The starting design is a 91-residue minibinder set against an HTH arsR-type domain-containing protein from Actinomycetes. Every structure and binding outcome here is a computed prediction, and none comes from an experiment.

Target sequence: MTRDTGAHRAAAADADQPDIDEIRLDAVLQATADPIRRHMLAVLAERGEVTAAEMNLPVTRATGSYHCRILRQAGWTYTRVRGRERYLSLRREDLDELYPGLVDAVLAAERTEQTRPR

Starting design: PSKEVLAIFKKFMKEMDAIVKKDMAKSSNKGEKDFLKFSLDKTKDKVEDFLEENPDATAKEAKKFAKGLKKEYKKDKKSFKKDAKAQKANQ

Folding the sequences together gives this model.
Amino acid sequence: MTRDTGAHRAAAADADQPDIDEIRLDAVLQATADPIRRHMLAVLAERGEVTAAEMNLPVTRATGSYHCRILRQAGWTYTRVRGRERYLSLRREDLDELYPGLVDAVLAAERTEQTRPR
Amino acid sequence: PSKEVLAIFKKFMKEMDAIVKKDMAKSSNKGEKDFLKFSLDKTKDKVEDFLEENPDATAKEAKKFAKGLKKEYKKDKKSFKKDAKAQKANQ
Repeated sequence: MTRDTGAHRAAAADADQPDIDEIRLDAVLQATADPIRRHMLAVLAERGEVTAAEMNLPVTRATGSYHCRILRQAGWTYTRVRGRERYLSLRREDLDELYPGLVDAVLAAERTEQTRPR
Repeated sequence: PSKEVLAIFKKFMKEMDAIVKKDMAKSSNKGEKDFLKFSLDKTKDKVEDFLEENPDATAKEAKKFAKGLKKEYKKDKKSFKKDAKAQKANQ
């Protein structure tokens, strides 16, 4: 049980992260229906744990925070708070357990999208 | 926090709820509506953080903080629309 000293924001972030049995397919699939979010997943798959700033997203901070929340609430990412920094990582093991092959299929599809003519 | 400060934020959050609902009703874009709802939740969180971190805040300080949050919401709304426009133009 965490104490309420300086961890208020971290506890709030953890509160909207689903346990593995709370993850739903609709939310998982819906979270991928945005090119920024698919890019975020690709960065996380390649680099592991990073901050939103380190992803160098082509959007403002407010928009980036919104996308992070969607991925977190869907069960795609963990957010770990250390001091004032928020680190995102991919919940690959959980998603591989629930939906074998789904993570890799999404990442492969995003690679195809990046190479297709406009 | 004082009863006066709590009343200030209660009134402020009622105002923000009305503003956000009006903005959502004007939007035809589900993504924008979702962002606006997210922005209202973020505003609520910031009020809660302020009250916890500043138990002795004055009414003047509370009003100033609330005004800043309203300004931030308006800025974030404009930024989201700009980001969405730029993303669409690049597709």

The binder meets the target with its second and third helices. From helix 2, Asp34, Phe35 and Phe38 gather around target Tyr66. Phe35 also reaches target Ala62, Phe38 lies against target Ser65 and Arg69, and Asp41 forms a salt bridge with that arginine.

From binder helix 3, Phe80 rests on target Thr63 and Tyr66, while Asp76, Ser79 and Gln87 meet target Ala62, Thr60 and Pro35, respectively. Binder Asp83 sits against target Val59 and hydrogen-bonds to Thr63 and to both the backbone and side chain of Thr60.

## Trial 1

The substitution p.Gly31Val is predicted to boost binding. This helix 2 position only grazes target Tyr66, before and after, so the contacts do not explain the gain. Replacing a flexible glycine may steady the helix. The variant becomes the working design.

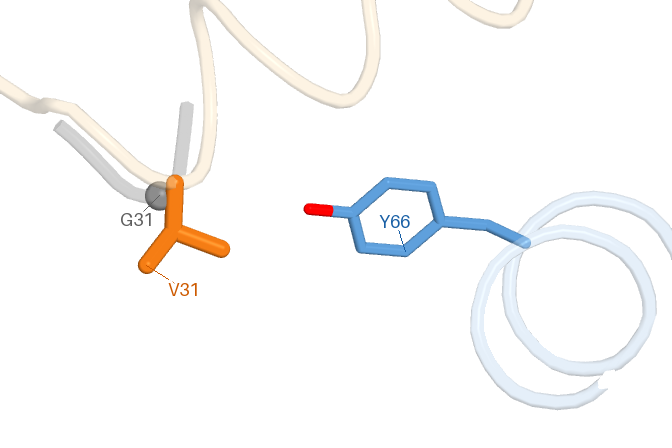
Binder p.Gly31Val beside target Tyr66, with the old side chain in gray, the new one in orange and the target in blue. Only one of the repeated predictions is pictured each time, with dashes for its possible hydrogen bonds; the text follows the consensus of the predictions, so the two can differ.

## Trial 2

With p.Phe35Leu/p.Glu52Tyr/p.Phe80Trp/p.Asp83Gln, the design ranks far lower, and the model cannot place it reliably. Both phenylalanines lay against target Tyr66; one shrinks and the other grows. Binder position 83 also loses a charge suited to accepting hydrogen bonds from target Thr60 and Thr63, whereas Glu52 had no stable contact. The blame cannot be divided, and the set is dropped.

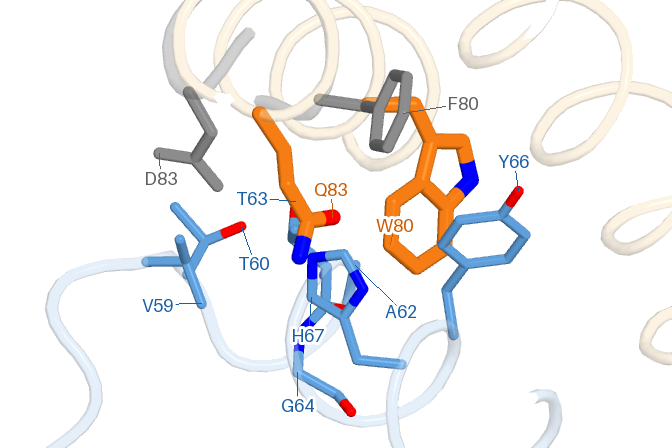
Binder p.Phe80Trp/p.Asp83Gln, overlaid on the earlier pose, near target Thr60, Thr63 and Tyr66.

## Trial 3

Predicted binding is reduced by p.Val31Ile/p.Phe38His/p.Asp45Glu. Binder Ile31 rests more fully on target Tyr66 than valine did, and position 45 stays out of contact. Binder His38 keeps the phenylalanine's neighbours and adds hydrogen bonds to target Ser65, Arg69 and the Tyr66 backbone. Those bonds may not repay the cost of burying a more polar ring, though histidine is not tested alone. The working design stands.

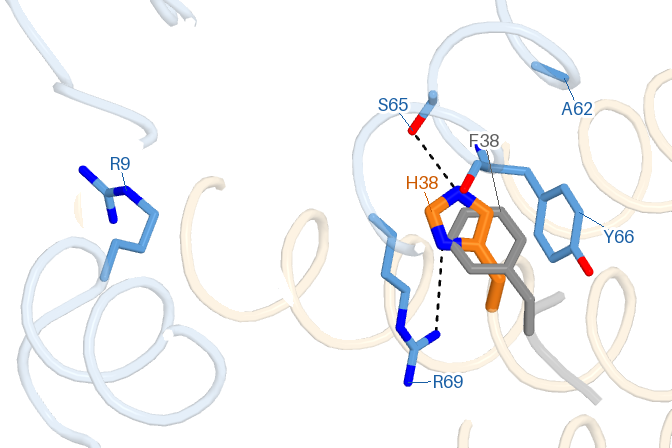
Binder p.Phe38His among target Ser65, Tyr66 and Arg69.

## Trial 4

The combination p.Ser39Leu/p.Ser79Ala/p.Asp83Glu is expected to enhance affinity. Binder Leu39 brushes target Ala62, which serine did not reach, while Ala79 sits more lightly on target Thr60. Binder Glu83 gives up the hydrogen bond to the Thr60 side chain but keeps those to its backbone and to Thr63. Elsewhere, binder Asp34 gains a hydrogen bond to target Tyr66.

All three new residues favor helices more than those they replace, which may contribute. They enter the working design together.

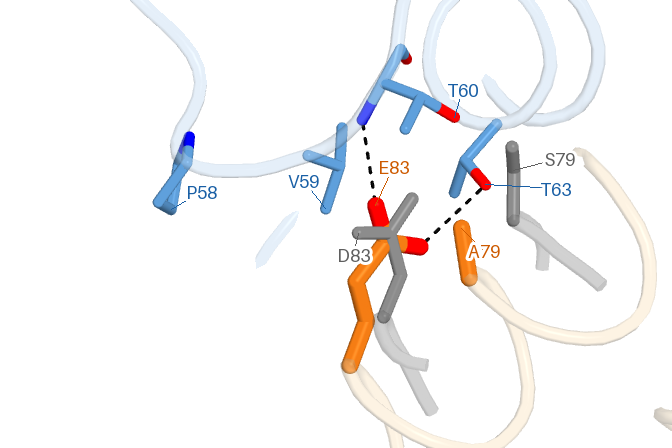
Binder p.Ser79Ala/p.Asp83Glu beside target Val59, Thr60 and Thr63.

## Trial 5

The set p.Phe35Tyr/p.Phe38Gly/p.Glu83Ala/p.Asn90Lys is predicted to diminish binding severely, leaving no dependable model of the complex. Glycine removes the ring that covered target Ser65, Tyr66 and Arg69, and alanine removes the carboxylate that held target Thr60 and Thr63. Binder position 35 gains a hydroxyl at a packed site, and position 90, whose backbone bonded to target Arg118, becomes positive. Any of these could hurt, and none is kept.

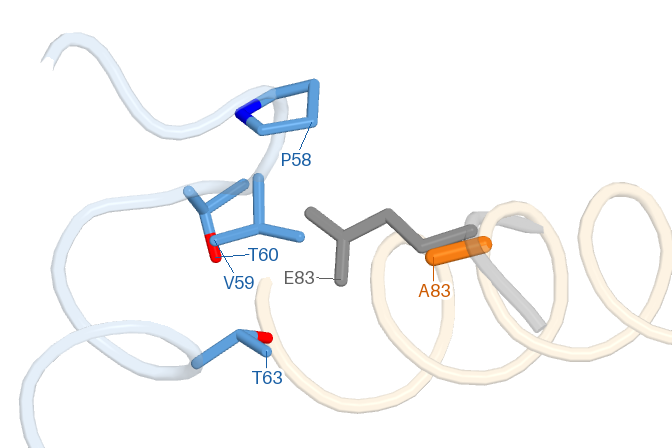
Binder p.Glu83Ala, superposed on the earlier pose, near target Val59, Thr60 and Thr63.

## Trial 6

After p.Lys11Asp/p.Ser27Thr/p.Glu53Asp/p.Ala84Met, the modelled interaction gets stronger. Binder position 11 in helix 1, position 27 in a loop and position 84 in helix 3 have no lasting target contact, before or after. Asp53 newly skims target Arg3.

The clearer changes occur elsewhere: binder Asp49 forms a salt bridge with target Arg9, and binder Gln87 hydrogen-bonds to target Asp34. The benefit may be indirect, through a small adjustment of the fold or a more negative binder facing an arginine-rich target. All four substitutions are carried forward.

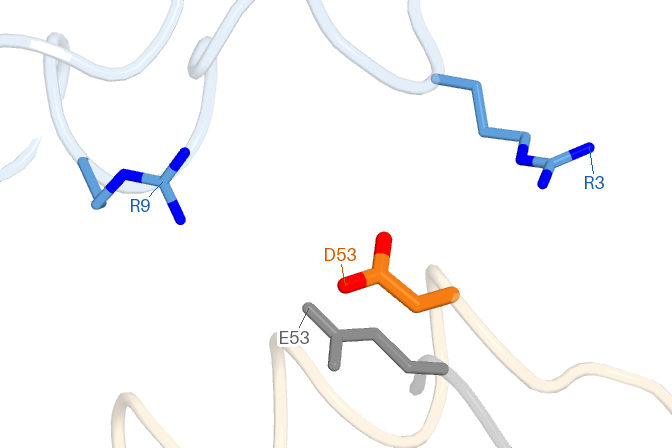
Binder p.Glu53Asp with target Arg3 and Arg9.

## Trial 7

With p.Lys37Asp, predicted binding is essentially unchanged. Neither side chain at this helix 2 position engages the target. The salt bridge from binder Asp49 to target Arg9 disappears at no evident cost, suggesting that it contributes little. The working design keeps Lys37.

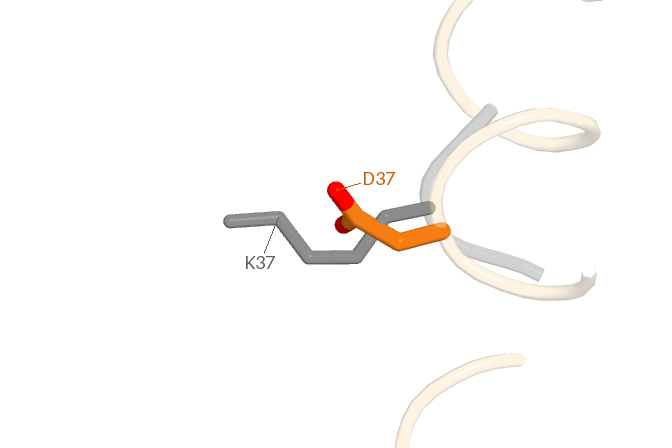
Binder p.Lys37Asp, with no target residue close enough to draw.

## Trial 8

The reversion p.Glu83Asp is expected to reduce affinity. Binder Asp83 regains the hydrogen bond to the side chain of target Thr60, and Ala79 settles against that threonine. However, binder Phe35 loses target Thr63, and Gln87 loses its hydrogen bond to target Asp34.

The shorter acid may draw helix 3 toward the target loop at the expense of the wider fit. This single substitution shows that the model prefers glutamate in this setting, so Glu83 stays.

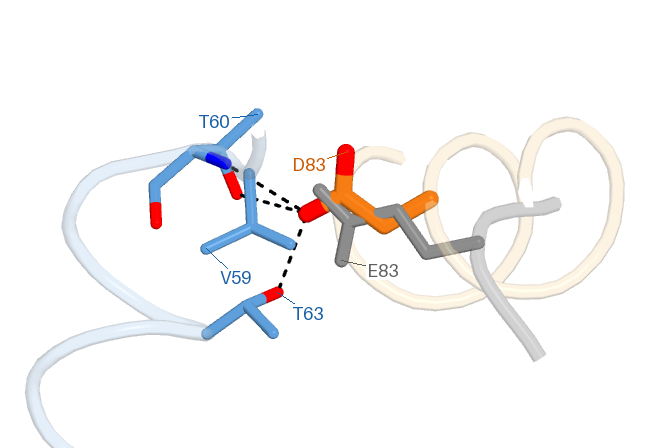
Binder p.Glu83Asp against target Val59, Thr60 and Thr63.

## Trial 9

The variant p.Ala7Lys/p.Lys30Pro/p.Lys37Asp ranks about level with the working design. None of these positions holds the target in either form, and the only added contact is binder Asp49 leaning on target Arg9. Proline may be tolerated because position 30 lies near the start of helix 2, where it disturbs backbone hydrogen bonding least. The set is not adopted.

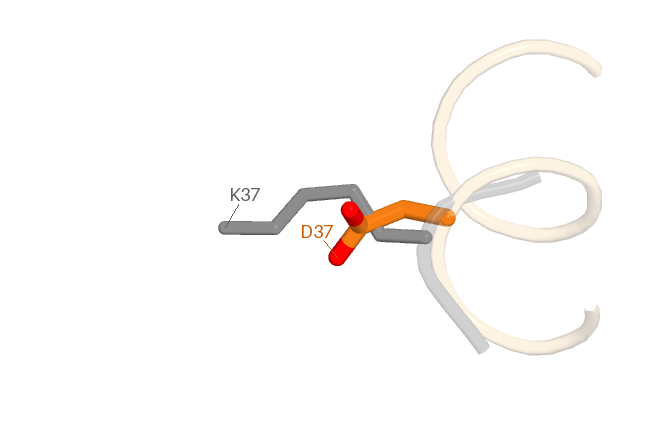
Binder p.Lys37Asp, with no target residue within drawing range.

## Trial 10

Under p.Asp34Glu/p.Asp41Leu/p.Gln87Leu, the modelled interaction gets much weaker. Binder Glu34 loses the aspartate's hydrogen bond to target Tyr66 and hardly meets the ring. Leu41 cannot form the salt bridge with target Arg69. Leu87 still rests on target Pro35 but cannot hydrogen-bond to target Asp34. These polar links probably matter as a group, although their separate shares are unknown. The original residues stay.

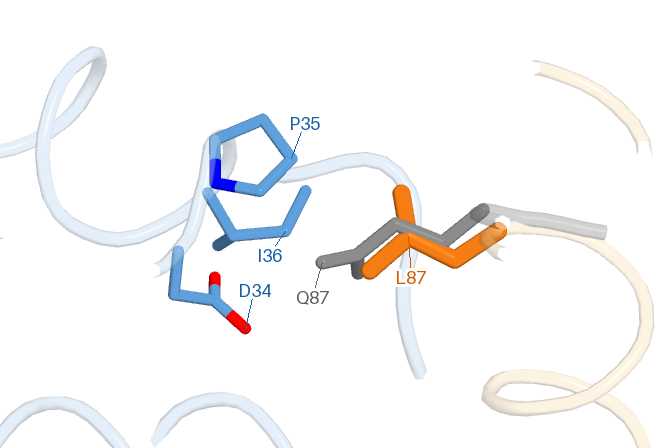
Binder p.Gln87Leu near target Asp34, Pro35 and Ile36.

## Trial 11

The substitution p.Asp45Leu leaves predicted binding about where it was. Neither the acid nor the leucine makes a persistent target contact from this part of helix 2, so the added hydrophobic surface apparently finds nothing to cover. Asp45 is retained.

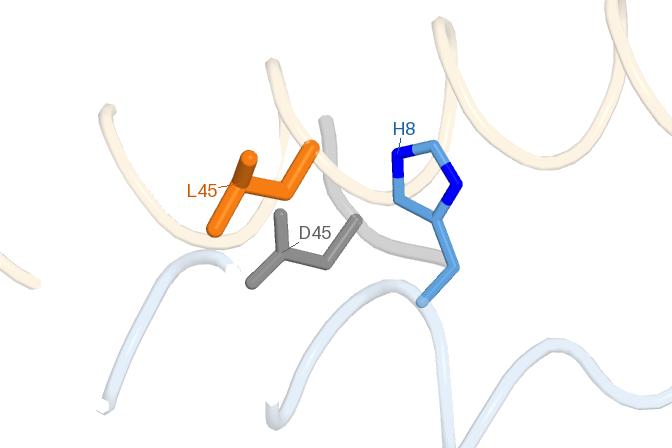
Binder p.Asp45Leu near target His8.

## Trial 12

With p.Asp45Glu, expected affinity hardly moves. The longer acid just reaches target Arg9, which aspartate did not, but forms no salt bridge. Binder position 45 appears tolerant of both length and polarity, and the working design is left alone.

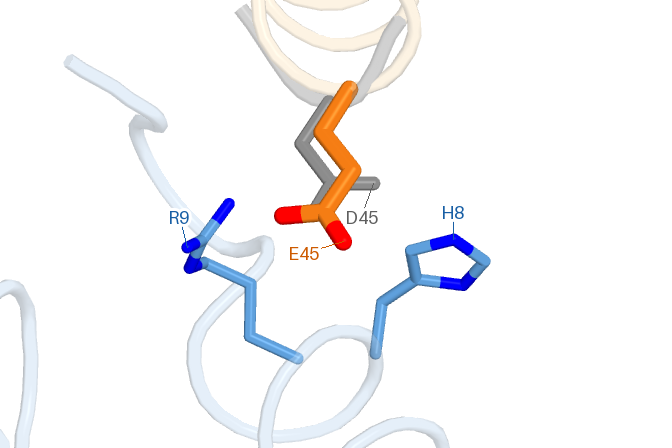
Binder p.Asp45Glu with target His8 and Arg9.

## Trial 13

The reversion p.Asp53Glu ranks about the same as the working design. The binder trades a faint contact with target Arg3 for an equally faint one with target Arg84. Asp53 remains, but it seems unlikely to account for the gain in trial 6 by itself.

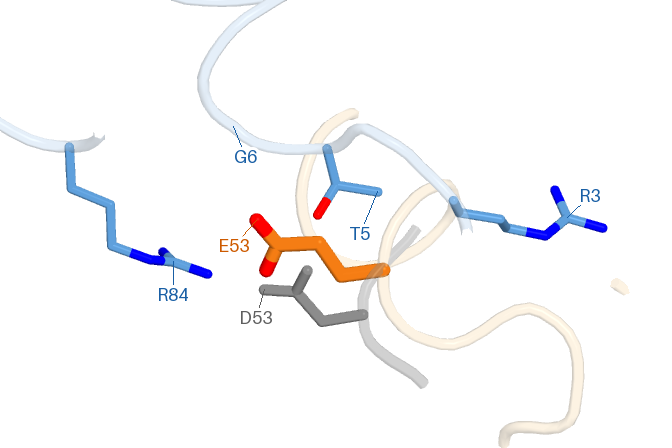
Binder p.Asp53Glu near target Arg3 and Arg84.

## Trial 14

On its own, p.Phe80Ile is predicted to diminish binding sharply. Binder Phe80 lay against target Thr63 and Tyr66, whereas isoleucine only brushes the threonine and misses the tyrosine. Hydrophobicity alone is apparently insufficient: the site seems to need the reach and flat face of the ring. Phe80 is kept.

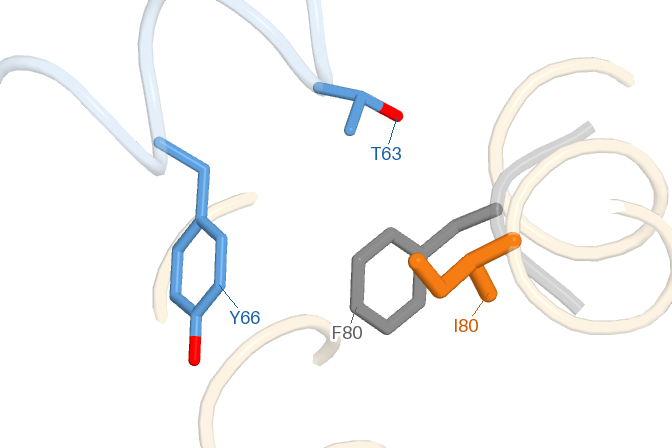
Binder p.Phe80Ile facing target Thr63 and Tyr66.

## Trial 15

The design carrying p.Ala18Val/p.Glu48Leu/p.Gln87Arg ranks lower. Binder Arg87 turns the glutamine's hydrogen bond with target Asp34 into a salt bridge and stays on target Pro35. Leu48 newly grazes target Arg9, and position 18 in helix 1 remains out of contact.

The contacts offer no clear reason for the drop. Valine could fit helix 1 poorly, or the added net positive charge could be unwelcome. The set is discarded.

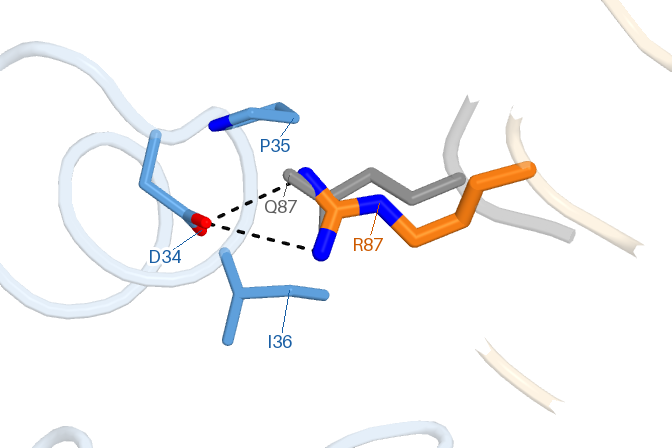
Binder p.Gln87Arg beside target Asp34 and Pro35.

## Trial 16

Predicted binding is greatly reduced by p.Phe35Ala/p.Phe38Tyr/p.Glu48Phe/p.Glu52Tyr. Binder Ala35 loses target Ala62 and Thr63 and scarcely reaches Tyr66, while Tyr38 keeps only target Ser65. Binder Asp34 loses its hydrogen bond to Tyr66, Phe80 leaves target Thr63, and Gln87 no longer rests on target Pro35.

New contacts do form: binder Phe48 with target His8, Tyr52 with target Arg3 and Thr5, Val31 more fully with target Tyr66, and Asp45 in a salt bridge with target Arg86. These mostly peripheral gains apparently cannot replace the central packing, and the variant is set aside.

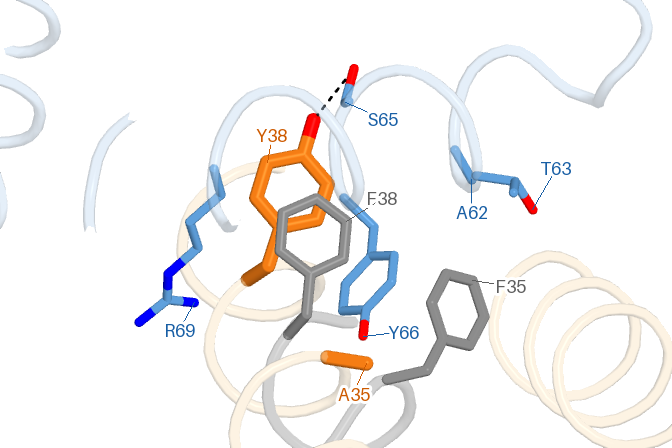
Binder p.Phe35Ala/p.Phe38Tyr around target Ala62, Thr63, Ser65, Tyr66 and Arg69.

## Trial 17

The set p.Phe38Tyr/p.Leu39Ile/p.Glu48Gln/p.Asp49Phe ranks much lower, and its placement on the target is uncertain. Binder position 38 adds a hydroxyl where phenylalanine fitted against target Ser65, Tyr66 and Arg69. Isoleucine changes the shape beside target Ala62, Phe49 cannot form a salt bridge with target Arg9, and position 48 had no regular contact. Tyr38 is shared with trial 16, making it a suspect, but neither trial isolates it. Nothing is carried forward.

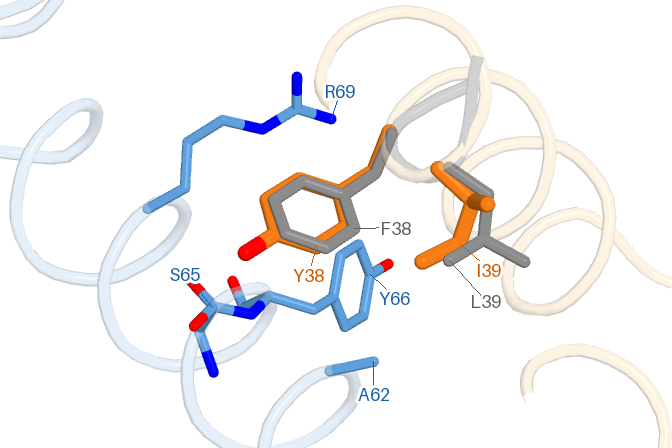
Binder p.Phe38Tyr/p.Leu39Ile, overlaid on the earlier pose, near target Ala62, Ser65, Tyr66 and Arg69.

## Trial 18

Together, p.Asp45Glu/p.Ala79Met/p.Glu83Asp are expected to reduce affinity substantially. Binder Glu45 gains a salt bridge with target Arg86, Met79 presses on target Thr60 where alanine only grazed it, and Asp83 again bonds to that threonine's side chain. Meanwhile, binder Phe35 loses target Thr63, Phe80 loses target Tyr66, and Asp49 parts from target Arg9.

Alone, Asp83 was unfavorable and Glu45 neutral. The larger drop suggests that methionine adds to the problem, perhaps by tilting helix 3. The working design is unchanged.

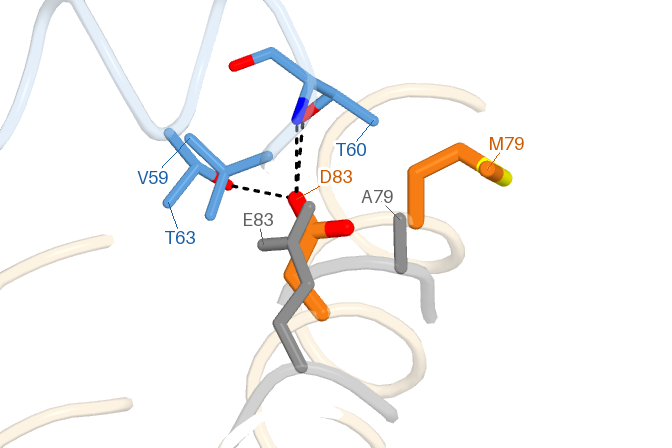
Binder p.Ala79Met/p.Glu83Asp beside target Val59, Thr60 and Thr63.

## Trial 19

With p.Phe35Gly, the modelled interaction gets far weaker, and no trustworthy pose emerges. Binder Phe35 spanned target Ala62, Thr63 and Tyr66. Glycine removes that packing and may also loosen helix 2. The result marks Phe35 as important and agrees with the poor showing of the sets containing leucine, tyrosine or alanine here. Phe35 stays.

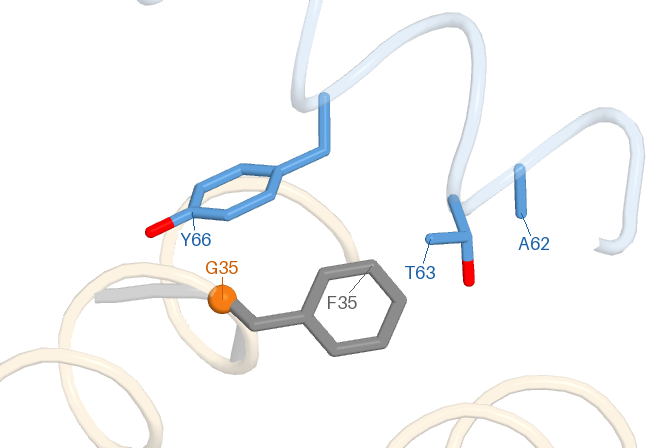
Binder p.Phe35Gly, superposed on the earlier pose, near target Ala62, Thr63 and Tyr66.

## The resulting design

The best design is the one reached in trial 6, carrying p.Lys11Asp/p.Ser27Thr/p.Gly31Val/p.Ser39Leu/p.Glu53Asp/p.Ser79Ala/p.Asp83Glu/p.Ala84Met. It ranks far higher than the starting design, and its interface is predicted with confidence.

Final sequence: PSKEVLAIFKDFMKEMDAIVKKDMAKTSNKVEKDFLKFLLDKTKDKVEDFLEDNPDATAKEAKKFAKGLKKEYKKDKKAFKKEMKAQKANQ

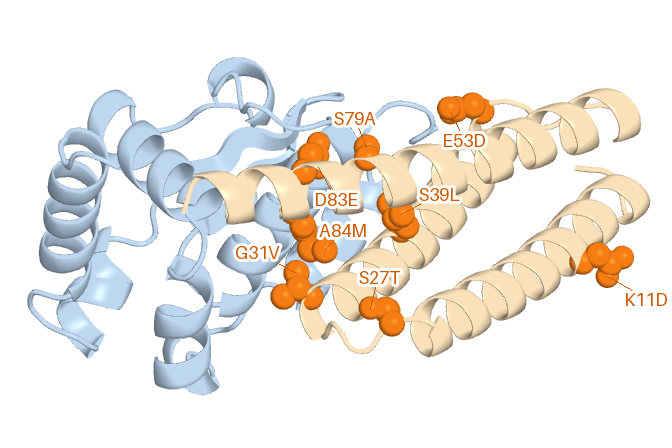
The final complex, with the target in pale blue, the binder in pale orange and the side chains that differ from the start as orange spheres.

## What the target wants

The predictions favor phenylalanines at binder positions 35, 38 and 80, enclosing target Tyr66 and covering the neighbouring Ala62, Thr63 and Ser65. Single substitutions support this at 35 and 80, while the evidence at 38 comes only from combinations.

Around that core, they favor glutamate over aspartate at binder position 83, hydrogen-bonding to target Thr63 and the Thr60 backbone. They also favor keeping a polar rim, supported as a group: binder Asp34 to target Tyr66, Asp41 to target Arg69, and Gln87 to target Asp34. Valine is preferred to glycine at binder position 31. Binder Asp76 on target Ala62, Asn90 bonded to target Arg118, and Asp49 paired with target Arg9 complete the interface, though that last pair appears dispensable. Binder positions 37, 45 and 53 tolerate the changes tried.

The predictions argue against shrinking the central rings or stripping the polar rim, and more tentatively against polar rings at binder position 38 or bulk at 79. In these models, an added hydrogen bond or salt bridge does not make up for loosened packing around target Thr63 and Tyr66.